Side-chain choices in a minibinder against a helical site on a pPIWI-associating nuclease domain

This site posed the problem of covering a largely greasy helical surface while also satisfying the polar and charged groups along its edge. The target was a bacterial protein annotated as a predicted pPIWI-associating nuclease domain-containing protein, and the binder had 90 residues. Nothing was measured in a lab: all structures and effects were computer predictions.

Target sequence: MSEYQRKLDELLQEVDPGLVEFRLGCWSAFRAKGYDYVGQASSSMRRLVTDVLVHIAPDDKVTNTDYFKNSPKAKTRKGEISWGARIFCATNYDKNKAEHLERLATGLLSAYGNLSAWDHTPLKLHDFVYGFFVAIEGYLLSLLSEVKKEK

Starting binder: MKAERLKRKIRKVVKDLSEKHNIKAGKLLLEKGSEYLDKNLTDSINPEIFIIAFIFFLLQVLTESGAFTLESSKVIELMYEEIKEIFKNA

Folding the sequences together gives this model.
Amino acid sequence: MSEYQRKLDELLQEVDPGLVEFRLGCWSAFRAKGYDYVGQASSSMRRLVTDVLVHIAPDDKVTNTDYFKNSPKAKTRKGEISWGARIFCATNYDKNKAEHLERLATGLLSAYGNLSAWDHTPLKLHDFVYGFFVAIEGYLLSLLSEVKKEK
Amino acid sequence: MKAERLKRKIRKVVKDLSEKHNIKAGKLLLEKGSEYLDKNLTDSINPEIFIIAFIFFLLQVLTESGAFTLESSKVIELMYEEIKEIFKNA
């Protein structure tokens, strides 16, 4: 297990021990199934990101923020609290930081959804999905480090 | 060749932005990014797919080297925008 993953798991453990087991399960499933898991990888990592955000910015904290009350982007089209609203709440109300982190996470996860359309590409899909897992973990490590520092 | 011109321009973007913003792993990012370009960028590549793949690879390098921060991720976003312009003008 790499150094960054050890640090990430320390932070995840402080948030909720079940998040560490979920993260390890995602990697176990990815390594066992190999190349054919773009949709599954995206779904698994999206769920990990969402679970982390719900823990550090639960609904009752988010709904009390000015961002939630005033921003048209505080809810998704399905009426759910957006990641941006949760990130704003968790990052000590820094709108620019929240918007950047939301764009990064959304872009990473949207790219996973588009990989299945790569017909006849010379890029190895397995290596690309591996890189996406690592990038999402880097995002989570940076987010959780920021939240801890602000508290 | 078109691919070789693109590789030089993209390497310059990675180098210049890494230096301008004092990215700790900037030399590693350029080294690994250059290797990625040499292996994967061809004259027939789909630009949209390649740009996304390259950006995520750079994020992987930052994460595995311990250099991923909010600041360095913002610099990668700037690289993404400049690389998009390189392909748009190619």

The binder's third helix lay across the hydrophobic surface, with Phe56 against target Leu108, Ala111, Phe128 and Phe132. A loop carrying Phe68 led into the fourth helix, which faced target His100 and Arg103. Each variant was compared with the working design, meaning the best one up to that point.

A53I/F68Y was predicted to destabilize the complex. On the third helix, Ala53 had touched target Phe128, and isoleucine also reached Leu115 and Leu123. In the loop, tyrosine kept Phe68's contacts with target Gly138, Tyr139 and Ser142. Crowding or a poorly accommodated hydroxyl was possible, but the contacts did not explain the loss.

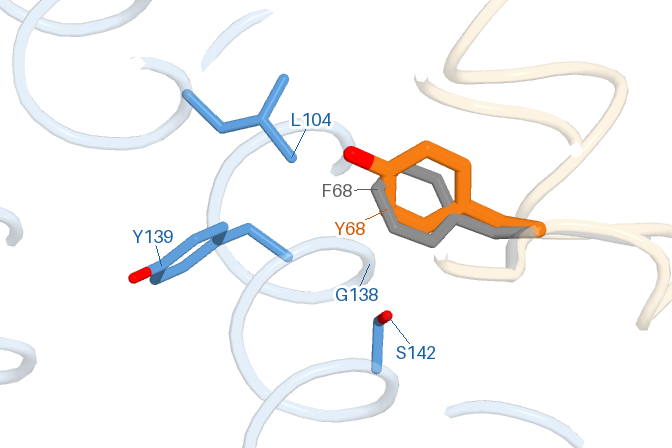
F68Y beside target Gly138, Tyr139 and Ser142, with the old side chain gray, the new one orange and target residues blue. Dashes in these pictures mark polar contacts in a single prediction; the discussion ignores those that don't recur across predictions.

With T63S/K74E, predicted affinity fell. Thr63, on the third helix, had sat against target Tyr4, Val134 and Gly138. Serine gained a hydrogen bond to the Val134 backbone but lost Gly138, so the missing methyl may have mattered. The charge reversal at fourth-helix position 74 kept its contact with target His100, though it could also have contributed.

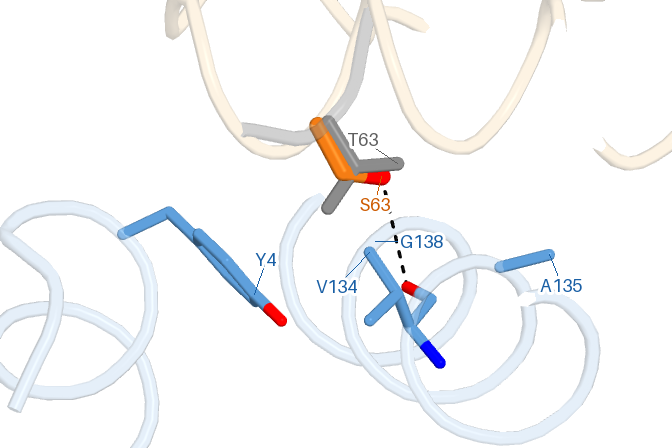
T63S with target Tyr4, Val134 and Gly138.

S73K/E77D gave a large predicted loss. Both original fourth-helix residues had hydrogen-bonded to target His100, and Glu77 had formed a salt bridge with Arg103. The variant could not be placed reliably, but a long cation near that arginine and a shortened acid could each have upset this polar cluster.

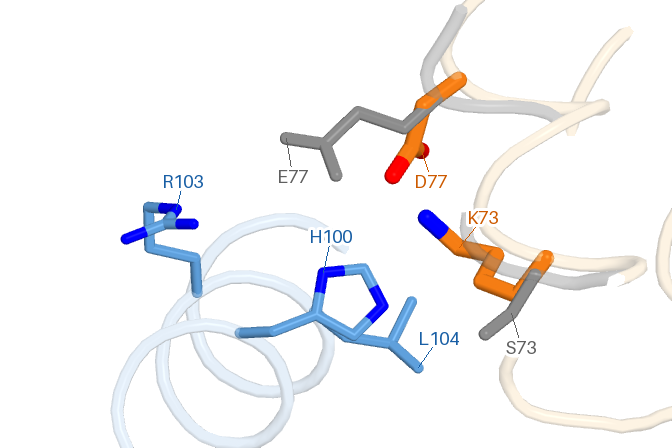
S73K/E77D near target His100 and Arg103.

I49M/I52G left computed binding about level. On the third helix, methionine kept Ile49's contact with target Trp118 and added Leu115 and Thr121. Glycine gave up Ile52's contact with target Ala111 and only grazed Leu115, which binder Phe56 now reached. The added packing may have offset the lost side chain, and the starting design stayed in place.

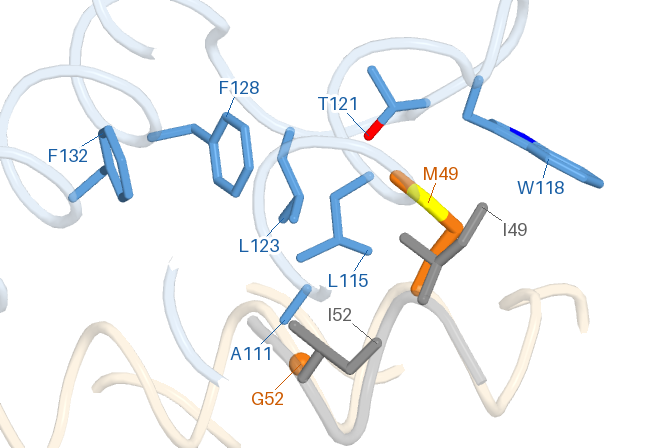
I49M/I52G with target Ala111, Leu115, Trp118 and Thr121.

Y36F/N40Y made little difference to predicted affinity and was not kept. On the second helix, Tyr40 rested on target Leu123 as asparagine had, while Phe36 lost the tyrosine's faint contact there. Binder Glu77 also lost its hydrogen bond to target His100, suggesting that this bond was dispensable.

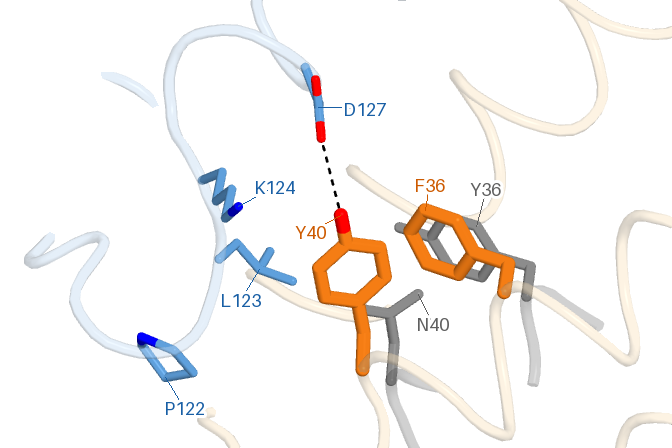
Y36F/N40Y near target Pro122 and Leu123.

Computed binding went down sharply with I52L/Q60F, and no dependable pose emerged. Ile52 had touched target Ala111, while Gln60, further along the third helix, had lain over Tyr130, Gly131 and Val134. A rigid ring may have fitted that shallow surface badly, although the reshaped side chain at 52 could not be excluded.

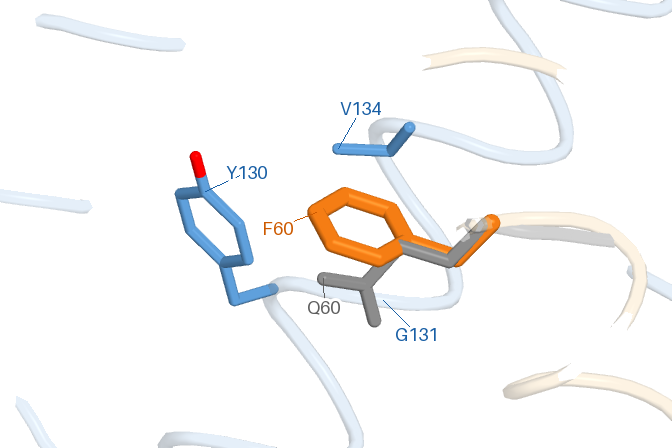
Q60F laid onto the earlier design's pose, with target Tyr130, Gly131 and Val134.

E64D/K74E was predicted to destabilize the complex strongly. Glu64, late in the third helix, had leaned on target Val134, but the shorter aspartate merely brushed it and Tyr4. Glu74 only skimmed target His100 and its neighbours, and binder Phe56 traded target Ala111 for Leu104. K74E had cost less alongside T63S, which cast suspicion on the shortening at 64.

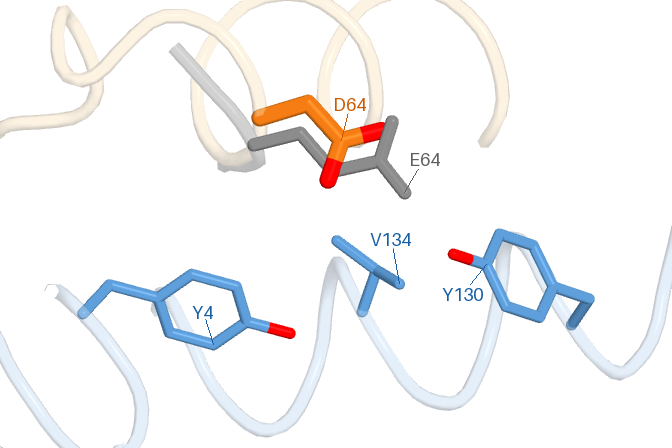
E64D with target Tyr4, Tyr130 and Val134.

For I49W/F68T, predicted affinity decreased. Tryptophan spread from target Trp118 onto Leu115, Thr121, Leu123 and Phe128. Threonine in the loop kept only target Gly138, and binder Leu70 lost its backbone hydrogen bond to Ser142. Removing the loop's ring may have outweighed the new packing, or the indole may have been too bulky.

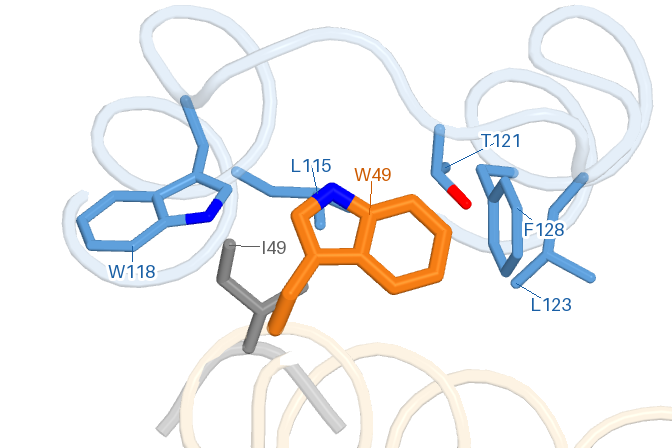
I49W with target Leu115, Trp118, Thr121, Leu123 and Phe128.

Y36F/I45R was neutral in the prediction and was set aside. Phe36 settled on target Leu123, and arginine, replacing a loop isoleucine with no steady partner, grazed target His120, Thr121 and Pro122. Binder Leu70 again lost its bond to target Ser142, so that bond alone seemed a weak explanation for the previous loss.

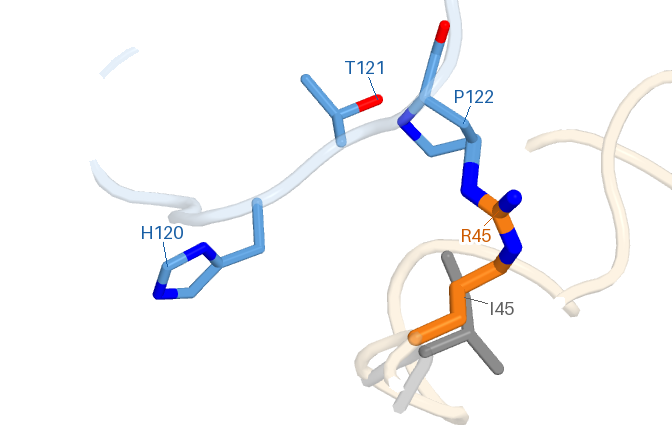
I45R near target His120, Thr121 and Pro122.

Predicted affinity fell steeply with F56H/E64S. Histidine hydrogen-bonded to the backbone of target Leu108 but lost Phe56's contact with Phe128. Ser64 had only a faint contact with target Val134 and Tyr4, and the bond from binder Leu70 to target Ser142 disappeared. A polar ring probably suited the greasy patch poorly, though the shortening at 64 was again a candidate.

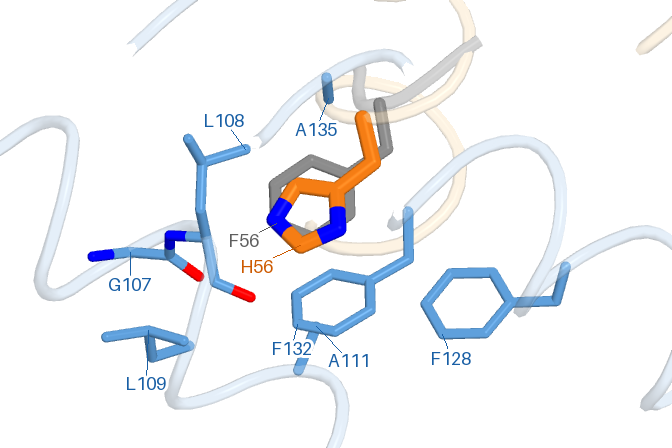
F56H among target Leu108, Ala111, Phe128 and Phe132.

T63M/K74I produced a large predicted loss, leaving the binder's position uncertain. Thr63 had nestled against target Gly138, where the lack of a side chain lets helices approach closely, and methionine may have been too long for that gap. Isoleucine also replaced the flexible, charged lysine beside target His100.

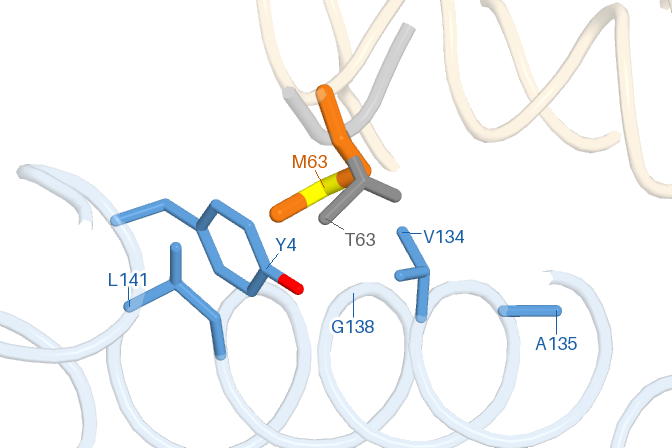
T63M with target Tyr4, Val134 and Gly138.

With T63Y/K74S, computed binding likewise went far down, and there was no trustworthy pose. Tyrosine would need still more room near target Val134 and Gly138, while serine offered less reach toward His100. Threonine looked well sized, but every substitution at 63 had come with the removal of Lys74.

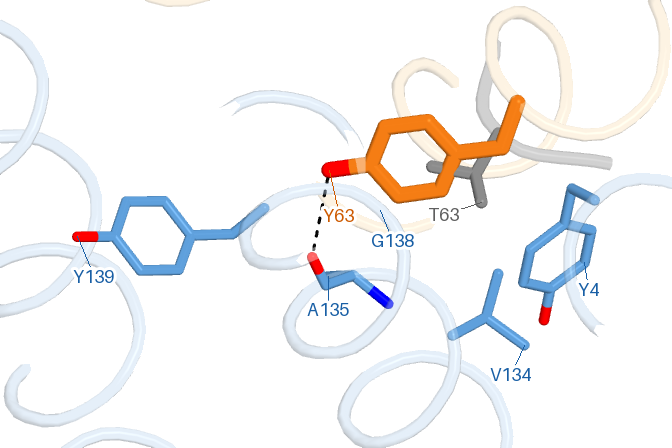
T63Y with target Tyr4, Val134, Gly138 and Tyr139.

E64N/E77D brought a large decrease in predicted affinity. Asn64 made only glancing contact with target Tyr4 and Val134. Asp77 kept the salt bridge to target Arg103 but not the hydrogen bond to His100. That bond had vanished before without a penalty, so lost reach at 64 or a less favorable salt-bridge geometry seemed likelier causes.

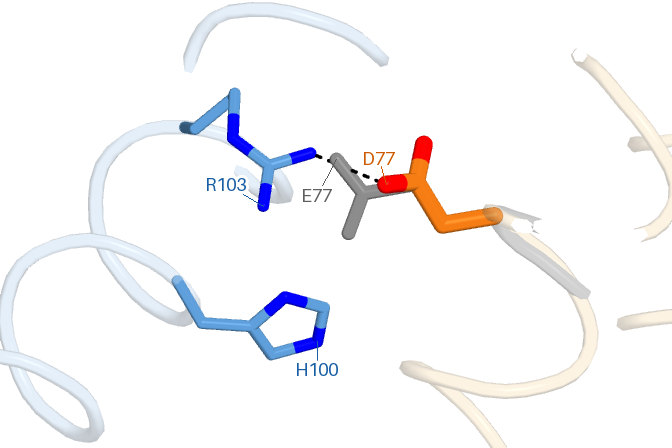
E77D with target His100 and Arg103.

Y36P/I49V was predicted to stabilize the complex and became the working design. Proline removed a marginal second-helix contact with target Leu123. Valine, though smaller than isoleucine, touched target Leu115 and Leu123 as well as Trp118. A compact side chain may have let this end of the third helix sit closer, although proline could also have adjusted the backbone.

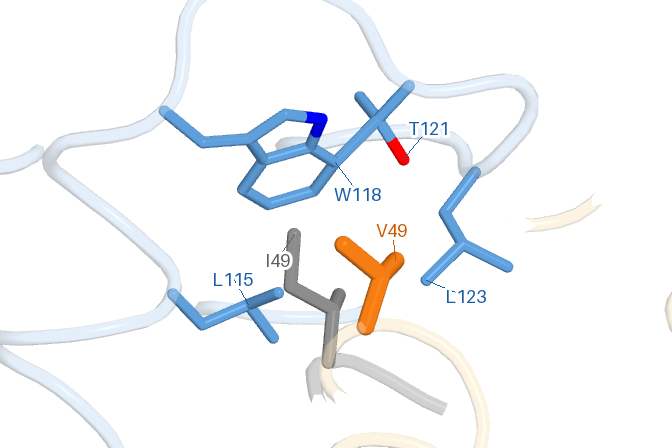
I49V with target Leu115, Trp118 and Leu123.

On that background, I52Y/T69N gave a large predicted loss. Tyrosine kept Ile52's contacts with target Ala111 and Leu115 and added Asn114, but binder Val49 lost target Leu123. In the loop, Asn69 brushed target Ser142 just as threonine had. The ring may have propped the helix away, consistent with glycine having been tolerated at 52.

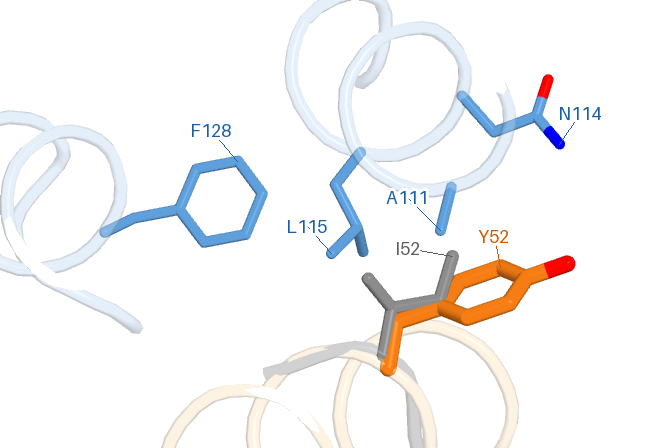
I52Y with target Ala111, Asn114 and Leu115.

Predicted affinity rose with K39E/L59I, and both substitutions were carried forward. Second-helix position 39 had no steady target contact with either charge, and Ile59, on the third helix, met target Ala135 as leucine had. Binder Phe68 exchanged its packing on target Tyr139 and Ser142 for a backbone hydrogen bond to Ser142, while binder Asn40 left target Leu123. Branching nearer the backbone at 59 may have reseated the helix and loop, but an electrostatic effect from 39 remained possible.

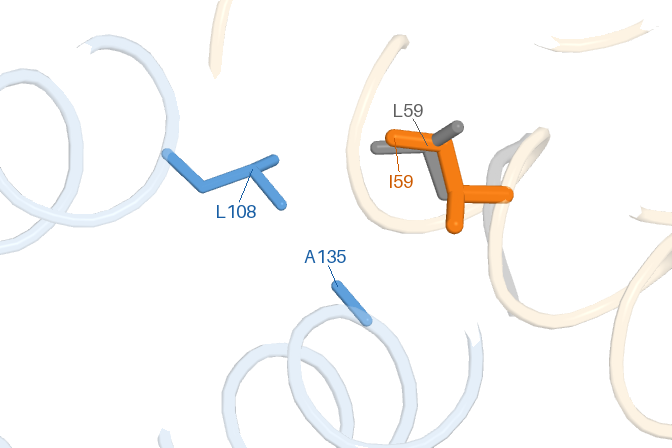
L59I with target Leu108 and Ala135.

F56M/E64D was predicted to destabilize the complex greatly. Methionine retained Phe56's partners, target Leu108, Ala111, Tyr112, Phe128 and Phe132, though a flexible chain may have filled the space less well than a ring. Glu64 had by now been resting on target Tyr4, which aspartate hardly reached, and binder Leu70 lost target His100. Shortening at 64 had again accompanied a large loss.

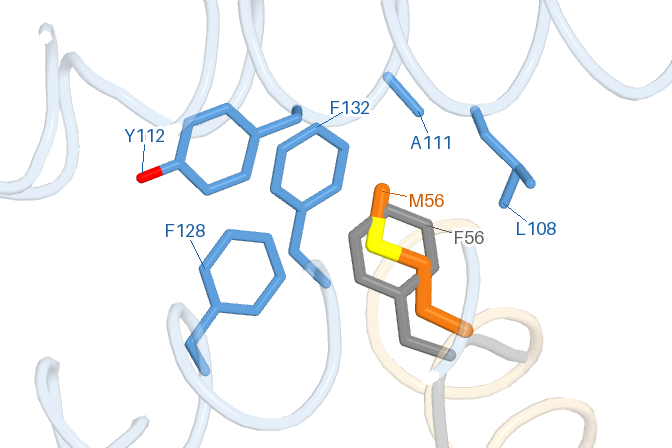
F56M among target Leu108, Ala111, Tyr112, Phe128 and Phe132.

P36Y/Q60R yielded a predicted gain and became the working design. The restored Tyr36 grazed target Leu123, Arg60 lay on target Tyr130 and Val134 as glutamine had, and binder Phe56 lost target Ala111. The contacts offered no clear cause. Arginine's flexible stem may have followed this surface better than phenylalanine could, while leaving its charged tip in water.

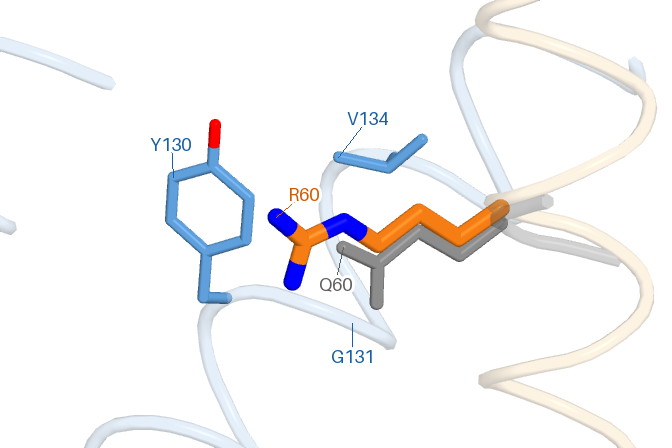
Q60R with target Tyr130, Gly131 and Val134.

The best design overall thus carried K39E/I49V/L59I/Q60R, with position 36 back to tyrosine. Its predicted binding was far better than at the start, and its interface was modelled with confidence.

Final binder: MKAERLKRKIRKVVKDLSEKHNIKAGKLLLEKGSEYLDENLTDSINPEVFIIAFIFFLIRVLTESGAFTLESSKVIELMYEEIKEIFKNA

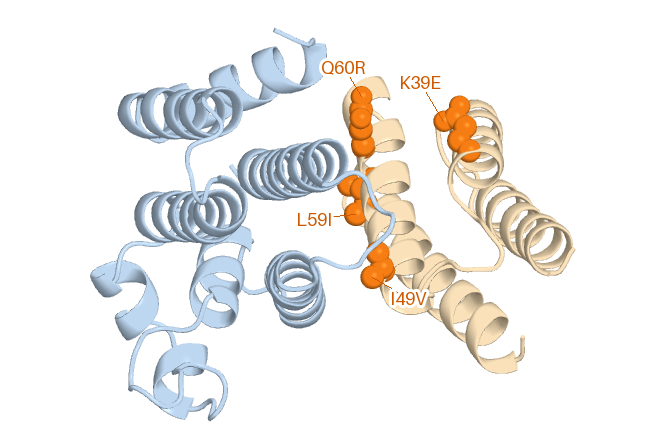
The whole final complex, with the target pale blue, the binder pale orange and side chains that differ from the start as orange spheres.

Since substitutions always came in pairs, preferences at single positions remained inferences. The predictions favored a closely fitted hydrophobic face on the binder's third helix, centered on Phe56 against target Leu108, Tyr112, Phe128 and Phe132. Around it they favored compact side chains: Val49 at target Leu115 and Leu123, Ile52 and Ala53 near Phe128, Ile59 at Ala135, and Thr63 at Val134 and Gly138. Long, flexible polar residues suited the rim, with Arg60 over target Tyr130 and Val134 and Glu64 reaching Tyr4.

Beyond that helix, the predictions favored keeping binder Phe68 against target Leu104 and Gly138, Leu70 near target Lys97 and Leu101, Ser73 and Lys74 at target His100, and Glu77 paired with target Arg103. They argued against aromatic bulk at binder positions 49, 52, 60 and 63, against replacing either interface phenylalanine, and against shortening Glu64 or Glu77. Extra contacts were no guarantee of a predicted gain, and fit appeared to matter more than size.